Refining a nanobody against a lipoprotein

The target is a lipoprotein, and the binder is a 113-residue nanobody. Positions are numbered sequentially along each chain, not by an antibody scheme. All structures and binding effects here are inferred by computation, not observed.

Target sequence: MKAPAFGIAVLISLAALAGCQSSSKPGPGGLAFSSSKAALPTMERVALAANSCWFKSGDSSFKPYRLAPELNSYSGRPRILVVPGNNPGGRPLLVVHAEGNPAKVEAFGPLMGNSLGNRIATDVRRWADGQSDCNAKG

Starting nanobody: EVQLVESGGGVVQPGGSLRLSCVASRISIRKSLMAWYRQTPGNQRDWLATISSFSETAYADSVKGRFTVSRDNAKNTVYLQMNSLRPEDTALYYCRDGNYDYWGQGTLVTVSS

In silico complex, binder last:
């Protein structure tokens, strides 16, 4: 039994009220999807939005971290990294990169494994799709 | 039609090792991000390890240094090598294809003396 049945459960418990995003569940651990644009423009958009929405905004969830864009990689895989703020040269806690045209976007790292990872997944999908809003609904 | 099948679970003593396998059918994992999770009764699934389509890896703190994720794209298989096993590693272990959000049925690992 493959669990694309997530949509089926939604049909039954339509009382899915304001609680659909309030759960403090573990994160997805990783995210992969296709963008409609090539890798570089996709990651330029994600980098700008992440800088604005996660860091310039003063978001408390991202205060311990710093953004490290690496958009001119020789590997042809532009990426951004989120690193510990007190050890920016340390291991990345989040990697978001893309390759190809249309771009295949992947996000992974320890931050994807906790509850912040659900927000990261939602934000990265939205920004890669061309939106710049810091929240899905403004 | 797409299936992920985990195997390699079993009973092992503390300090022991197991290697789990996840074999995919009807899709190629070569371009997929793959991940391992585990679940104990009454709890949500916990993320353990991820391997990107470019073989870059990341680990949850609880398993870093003890578990290693790897892939063999020619065999359409992802592995989880588990060393220095502890009783708290007892769980049902799942493989996930992050590109299509497919899950396996799980393989049980029991660590007990």
């Amino acid at each position: 039994m493959k669990a694309p049945a997530f949509g089926i459960a939604v049909l039954i418990s339509l009382a899915a009220l304001a609680g659909c995003q309030s759960s403090s569940k573990p994160g997805p651990g990783g995210l992969a999807f296709s963008s409609s644009k090539a890798a570089l423009p996709t990651m330029e958009r994600v980098a700008l939005a992440a800088n604005s929405c996660w860091f310039k905004s003063g978001d408390s969830s991202f205060k311990p971290y710093r953004l490290a864009p690496e958009l001119n990689s020789y590997s042809g895989r532009p990426r951004i990294l989120v690193v510990p703020g007190n050890n920016p040269g340390g291991r990345p806690l989040l990697v978001v990169h893309a390759e190809g045209n249309p771009a295949k976007v992947e996000a992974f790292g320890p931050l994807m494994g906790n509850s912040l990872g659900n927000r990261i997944a939602t934000d990265v999908r939205r920004w890669a799709d061309g939106q710049s809003d810091c929240n899905a609904k403004g | 039609e797409v299936q992920l099948v985990e195997s390699g679970g079993g009973v092992v003593q503390p300090g022991g090792s197991l290697r789990l396998s996840c074999v995919a059918s009807r899709i190629s994992i070569r371009k997929s991000l793959m991940a391992w999770y585990r679940q104990t009764p009454g709890n949500q699934r916990d993320w353990l390890a991820t391997i990107s389509s470019f073989s870059e890896t990341a680990y949850a703190d609880s398993v870093k240094g003890r578990f290693t994720v790897s892939r063999d794209n020619a065999k359409n298989t992802v592995y989880l090598q588990m060393n220095s096993l502890r009783p708290e590693d007892t769980a049902l272990y799942y493989c996930r294809d992050g590109n299509y959000d497919y899950w396996g049925q799980g393989t049980l690992v029991t660590v007990s003396s």

The site combines a glycine- and proline-rich stretch of the target, P26 to A32, with a strand surface bearing R79, H97, K104, E106 and F108, bordered by R77, G109, P110 and G113. The nanobody's framework and CDR3 meet the first stretch, while CDR2 lies across the strands. Each step changes the parent, meaning the best design so far.

The first step is N99S/D101G in CDR3, and computed binding goes up sharply. Binder N99 packed on target A32, which serine only grazes, and position 101 makes no lasting contact in either form. Elsewhere, binder Y37 gains hydrogen bonds to the backbone of target G27 and G29, binder L33 trades target E106 and F108 for L31, and binder E56 loses its salt bridge to target R79. The loop may settle better, but neither change can be credited alone. Both are carried forward.

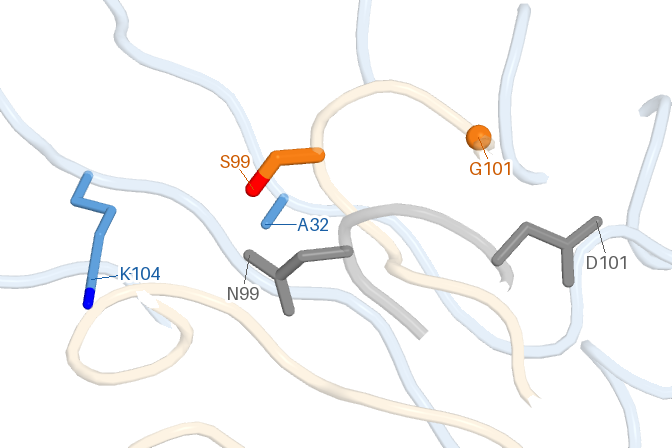
N99S/D101G near target A32 and K104, with old side chains gray, new ones orange and target residues blue. In every panel, a dashed line is a polar contact in that particular model; the text counts only contacts that most of the models share.

K31Y/S52K, in CDR1 and CDR2, is strongly disfavored by the calculation. In the parent, the backbone of binder K31 hydrogen-bonds to target K104, and binder S52 rests on target F108. The variant has no reliable placement, so its contacts cannot be read. A long, charged lysine may fit poorly against that ring, though the tyrosine could also be responsible.

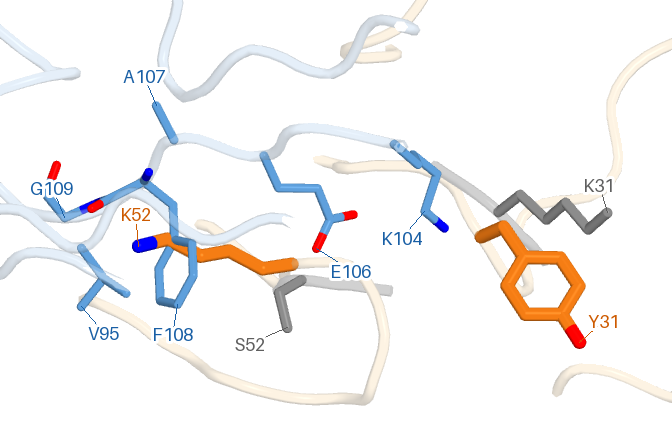
K31Y/S52K laid onto the parent's pose, near target K104, E106 and F108.

E56K/A58P, both in CDR2, is inferior by the score. The two positions still pack on target F108 and G109 respectively, so the contacts do not explain the drop. Lysine brings positive charge near target R79 and proline restricts the backbone, and either could be costly.

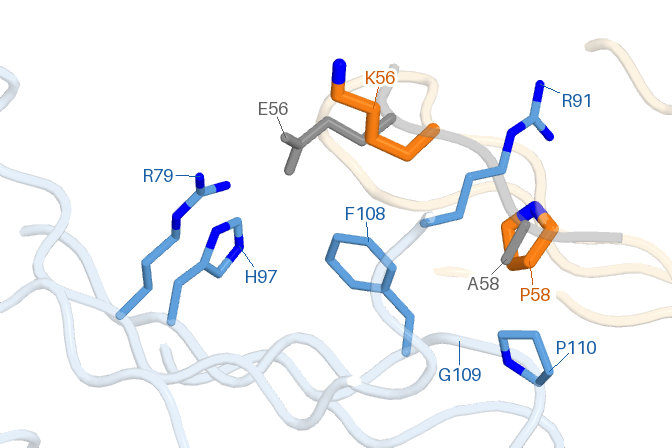
E56K/A58P near target R79, F108 and G109.

With Y100K in CDR3, computed binding is essentially unchanged. Neither tyrosine nor lysine holds a contact with the target, which probably explains why such different side chains are interchangeable. The parent stays.

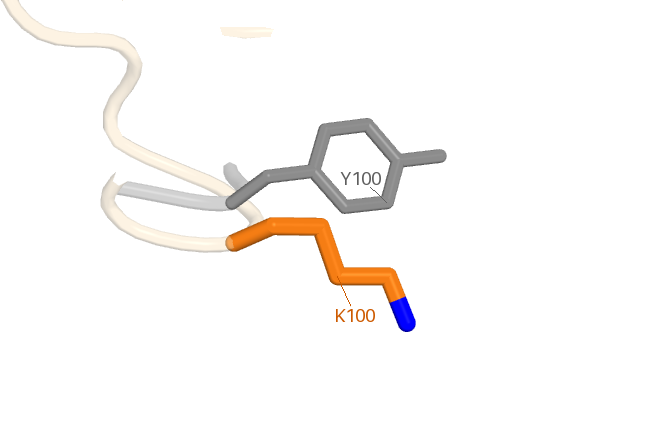
Y100K, with no target residue close enough to draw.

G98V, also in CDR3, is favored by the calculation. The glycine made a backbone hydrogen bond with target A32, whereas valine packs on target G30 and L31. Binder L33 moves back onto target E106 and F108, and framework W47 gains a hydrogen bond to the backbone of target G29 as Y37 loses its bond to G27. The added nonpolar packing seems to outweigh what is lost, and V98 joins the parent.

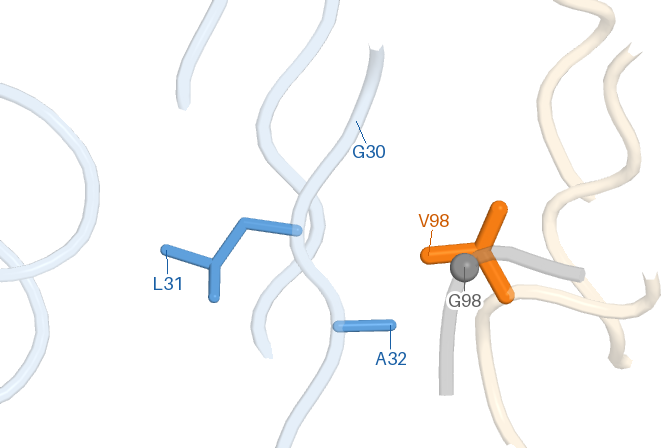
G98V beside target G30, L31 and A32.

F54T in CDR2 comes out about level by the score. Phenylalanine lay against target R77, H97 and E99, while threonine reaches only R77. Binder T50 also loses touch with target F108, and V98 with target G30. The large ring apparently adds little overall, but the change is not kept.

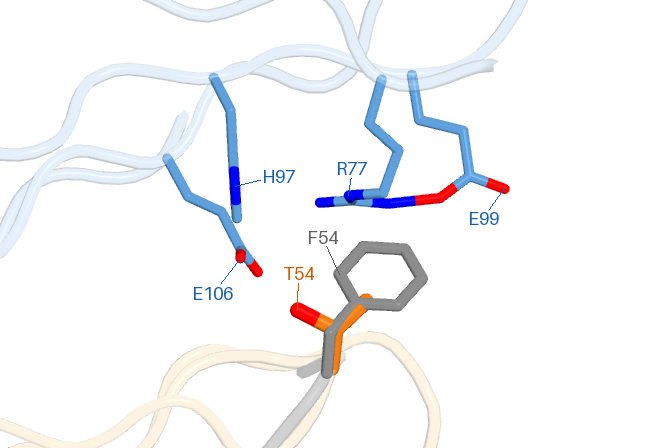
F54T near target R77, H97 and E99.

S52A/F54T is superior by the score. Alanine packs on target F108 as serine did, and binder T54 now touches both target R77 and H97. Because F54T alone was neutral on the same parent, the gain points to S52A, at least in this pairing. Removing a hydroxyl plausibly suits a spot pressed against an aromatic ring. Both changes enter the parent.

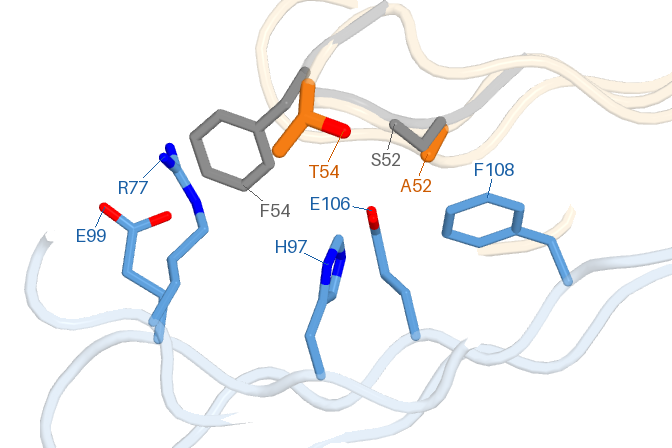
S52A/F54T near target R77, H97 and F108.

With E56T/Y100E, computed binding goes down steeply. In the current parent, binder E56 again forms a salt bridge with target R79. Threonine keeps the packing on target F108 but loses that bridge, and binder T54 slips off target H97. Position 100 only brushes target K104 before and after, so the lost charge pair is the likelier cause, though it is not tested alone.

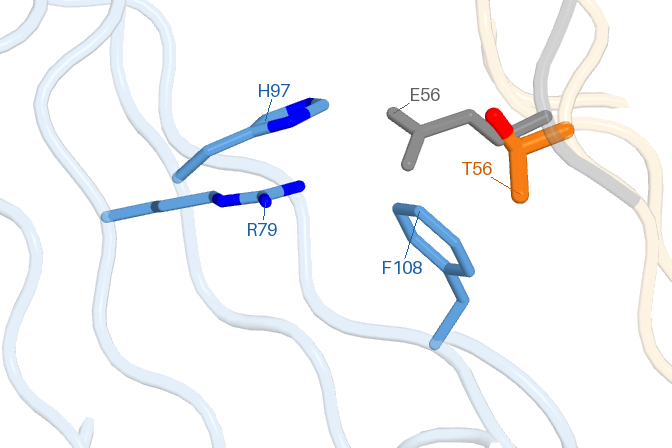
E56T near target R79, H97 and F108.

S53D/A58P in CDR2 is far inferior by the score. Binder S53 made backbone and side-chain hydrogen bonds to target E106, and binder A58 sat on target G109. The nanobody now binds in a different modelled pose, with D53 forming a salt bridge to target K56 and P58 lying on target A68, P69 and E70. Repulsion between aspartate and E106 may help drive it from the original site.

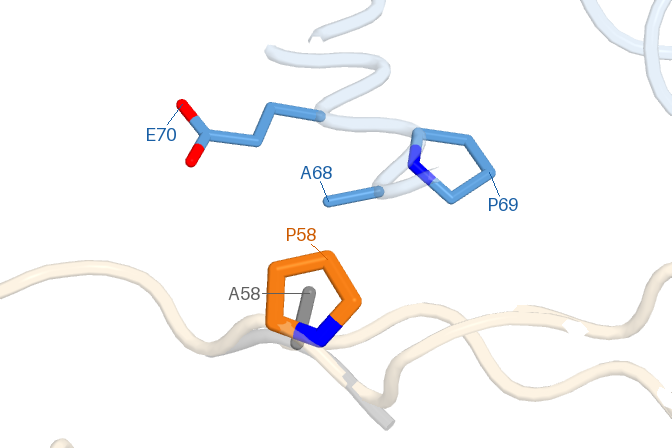
A58P near target A68, P69 and E70, with the parent laid onto the new pose.

The calculation disfavors T54Y/E56D. Tyrosine keeps the contact with target R77, gives up H97 and hydrogen-bonds to target E99. Aspartate still packs on target F108 but forms no salt bridge with R79. It has the charge of glutamate with one carbon less, suggesting that reach matters at binder position 56 and that the new hydrogen bond does not compensate.

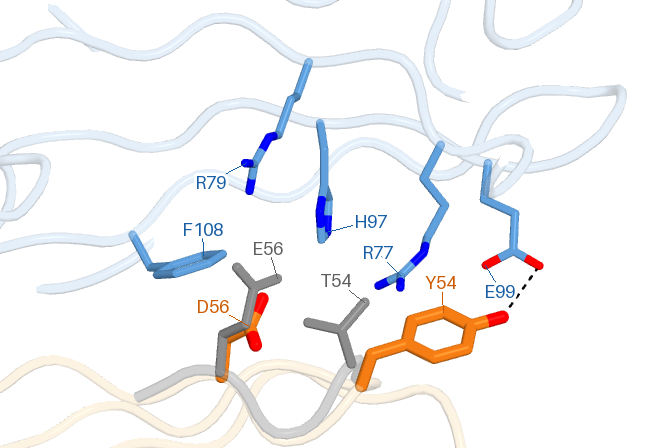
T54Y/E56D near target R77, R79, E99 and F108.

For S53Y/S99G, computed binding goes down. Tyrosine packs on target H97 and E106 and hydrogen-bonds to target E99, but both bonds from serine to E106 disappear. Binder K31 gains a salt bridge to target E99 and a backbone bond to K104, while T54 loses target H97. Binder position 99 barely meets the target either way. The new contacts seem a poor trade for the bonds to E106, although glycine may also loosen CDR3.

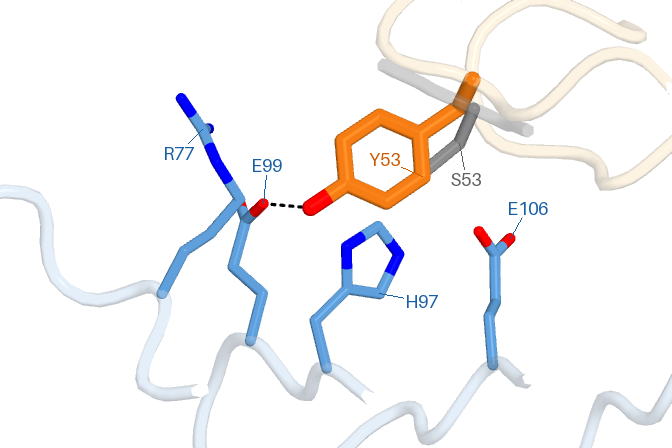
S53Y near target H97, E99 and E106.

A52P is heavily disfavored by the calculation. Proline still packs on target F108, but binder L33 loses its contact with that ring. Since alanine did well here, being nonpolar is evidently not enough. Proline's rigid ring may distort CDR2 or crowd its neighbor.

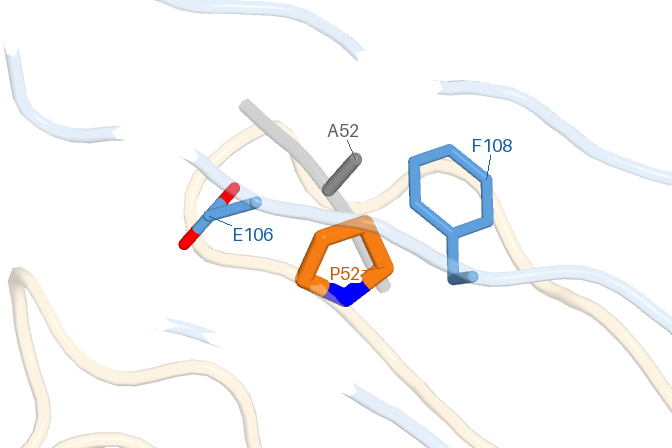
A52P beside target E106 and F108.

S53P/V98N is much inferior by the score. In the parent these positions bond to target E106 and pack on target L31, and the variant yields no dependable pose. Proline lacks both the hydroxyl and the backbone NH of serine, while asparagine puts a polar group against leucine. Either could undermine the fit.

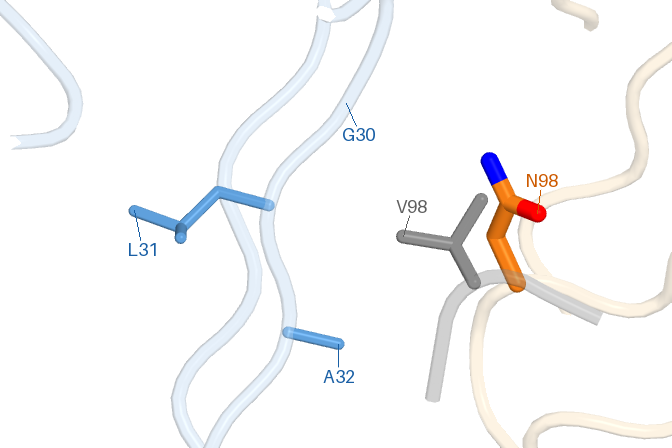
V98N near target G30, L31 and A32.

With T50Y/V98Y, computed binding goes down a long way. Binder T50 in CDR2 hydrogen-bonded to the backbone of target G29, and V98 packed on target L31. The variant cannot be placed with confidence. Two large rings may be too much where the target's backbone runs close to the nanobody.

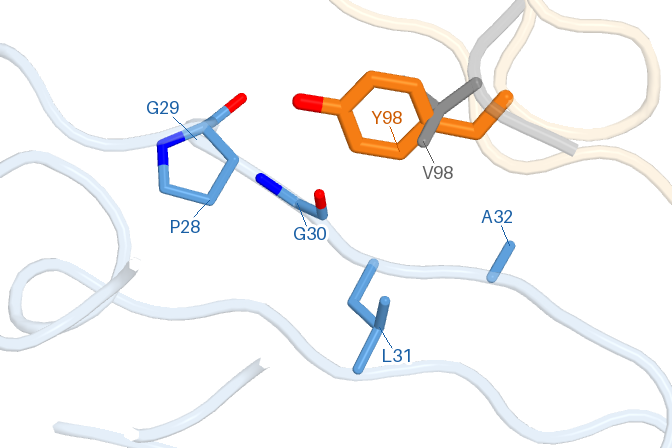
V98Y laid onto the parent's pose, near target P28 through A32.

L33P/Y59H, in CDR1 and CDR2, is disfavored by the calculation. The pose shifts, and proline touches target A32 and E106 where leucine covered E106 and F108. Binder position 59 only skims target P110 in both forms. Binder Y37 gains hydrogen bonds to the target backbone, but T54 leaves target H97 and binder K31 nears the like charge of target K104. Uncovering F108 probably contributes to the decline.

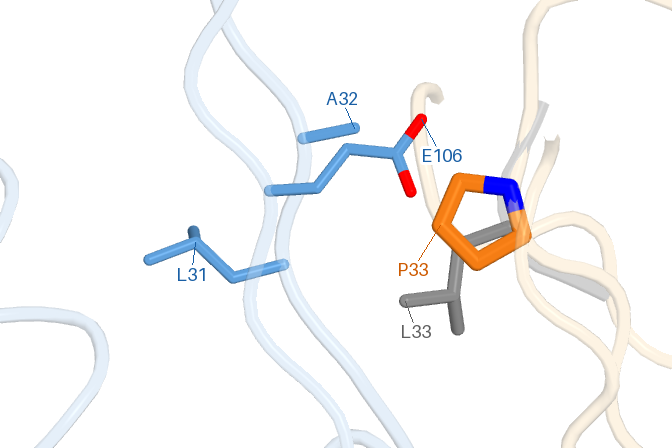
L33P near target L31, A32 and E106, with the parent laid onto the new pose.

S32K/S99N, in CDR1 and CDR3, leaves computed binding about where it was, despite a shift in pose. Binder position 32 hardly reaches target E106 as serine or lysine, and the restored asparagine packs on target A32 again. Neither position appears decisive here, and the parent is retained.

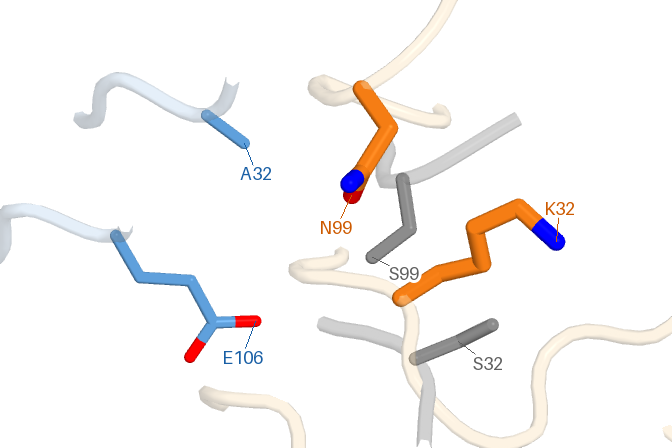
S32K/S99N near target A32 and E106.

The best design overall carries S52A/F54T/G98V/N99S/D101G. It is far superior to the start by the score, and its interface is predicted with confidence.

Final nanobody: EVQLVESGGGVVQPGGSLRLSCVASRISIRKSLMAWYRQTPGNQRDWLATIASTSETAYADSVKGRFTVSRDNAKNTVYLQMNSLRPEDTALYYCRDVSYGYWGQGTLVTVSS

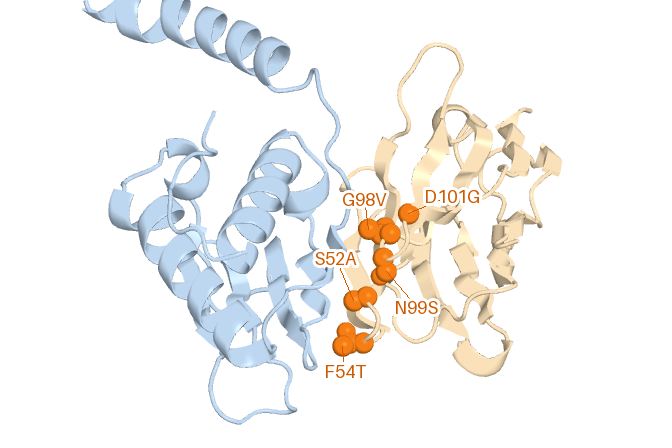
The final complex, with the target pale blue, the binder pale orange and side chains that differ from the start as orange spheres.

The predictions favor a binder that surrounds target F108 with modest nonpolar surfaces, leucine at 33 and alanine at 52, and offers valine at 98 to target L31. They also favor keeping two polar anchors: serine at 53 to hydrogen-bond with target E106, and glutamate at 56, long enough to reach target R79. Binder Y37, Q44, W47 and T50 hold the target's P26 to G29 stretch, and W47 and A58 cover target G109, P110 and G113, though the framework residues among these were never varied.

Binder positions 32, 54, 99 and 100 look more tolerant. The calculations argue against proline at 52 and, less firmly because the changes came in pairs, against proline at 33, 53 or 58, bulky residues at 50, 52 or 98, a polar residue at 98, an acid facing target E106, and any shortening or charge reversal of binder E56.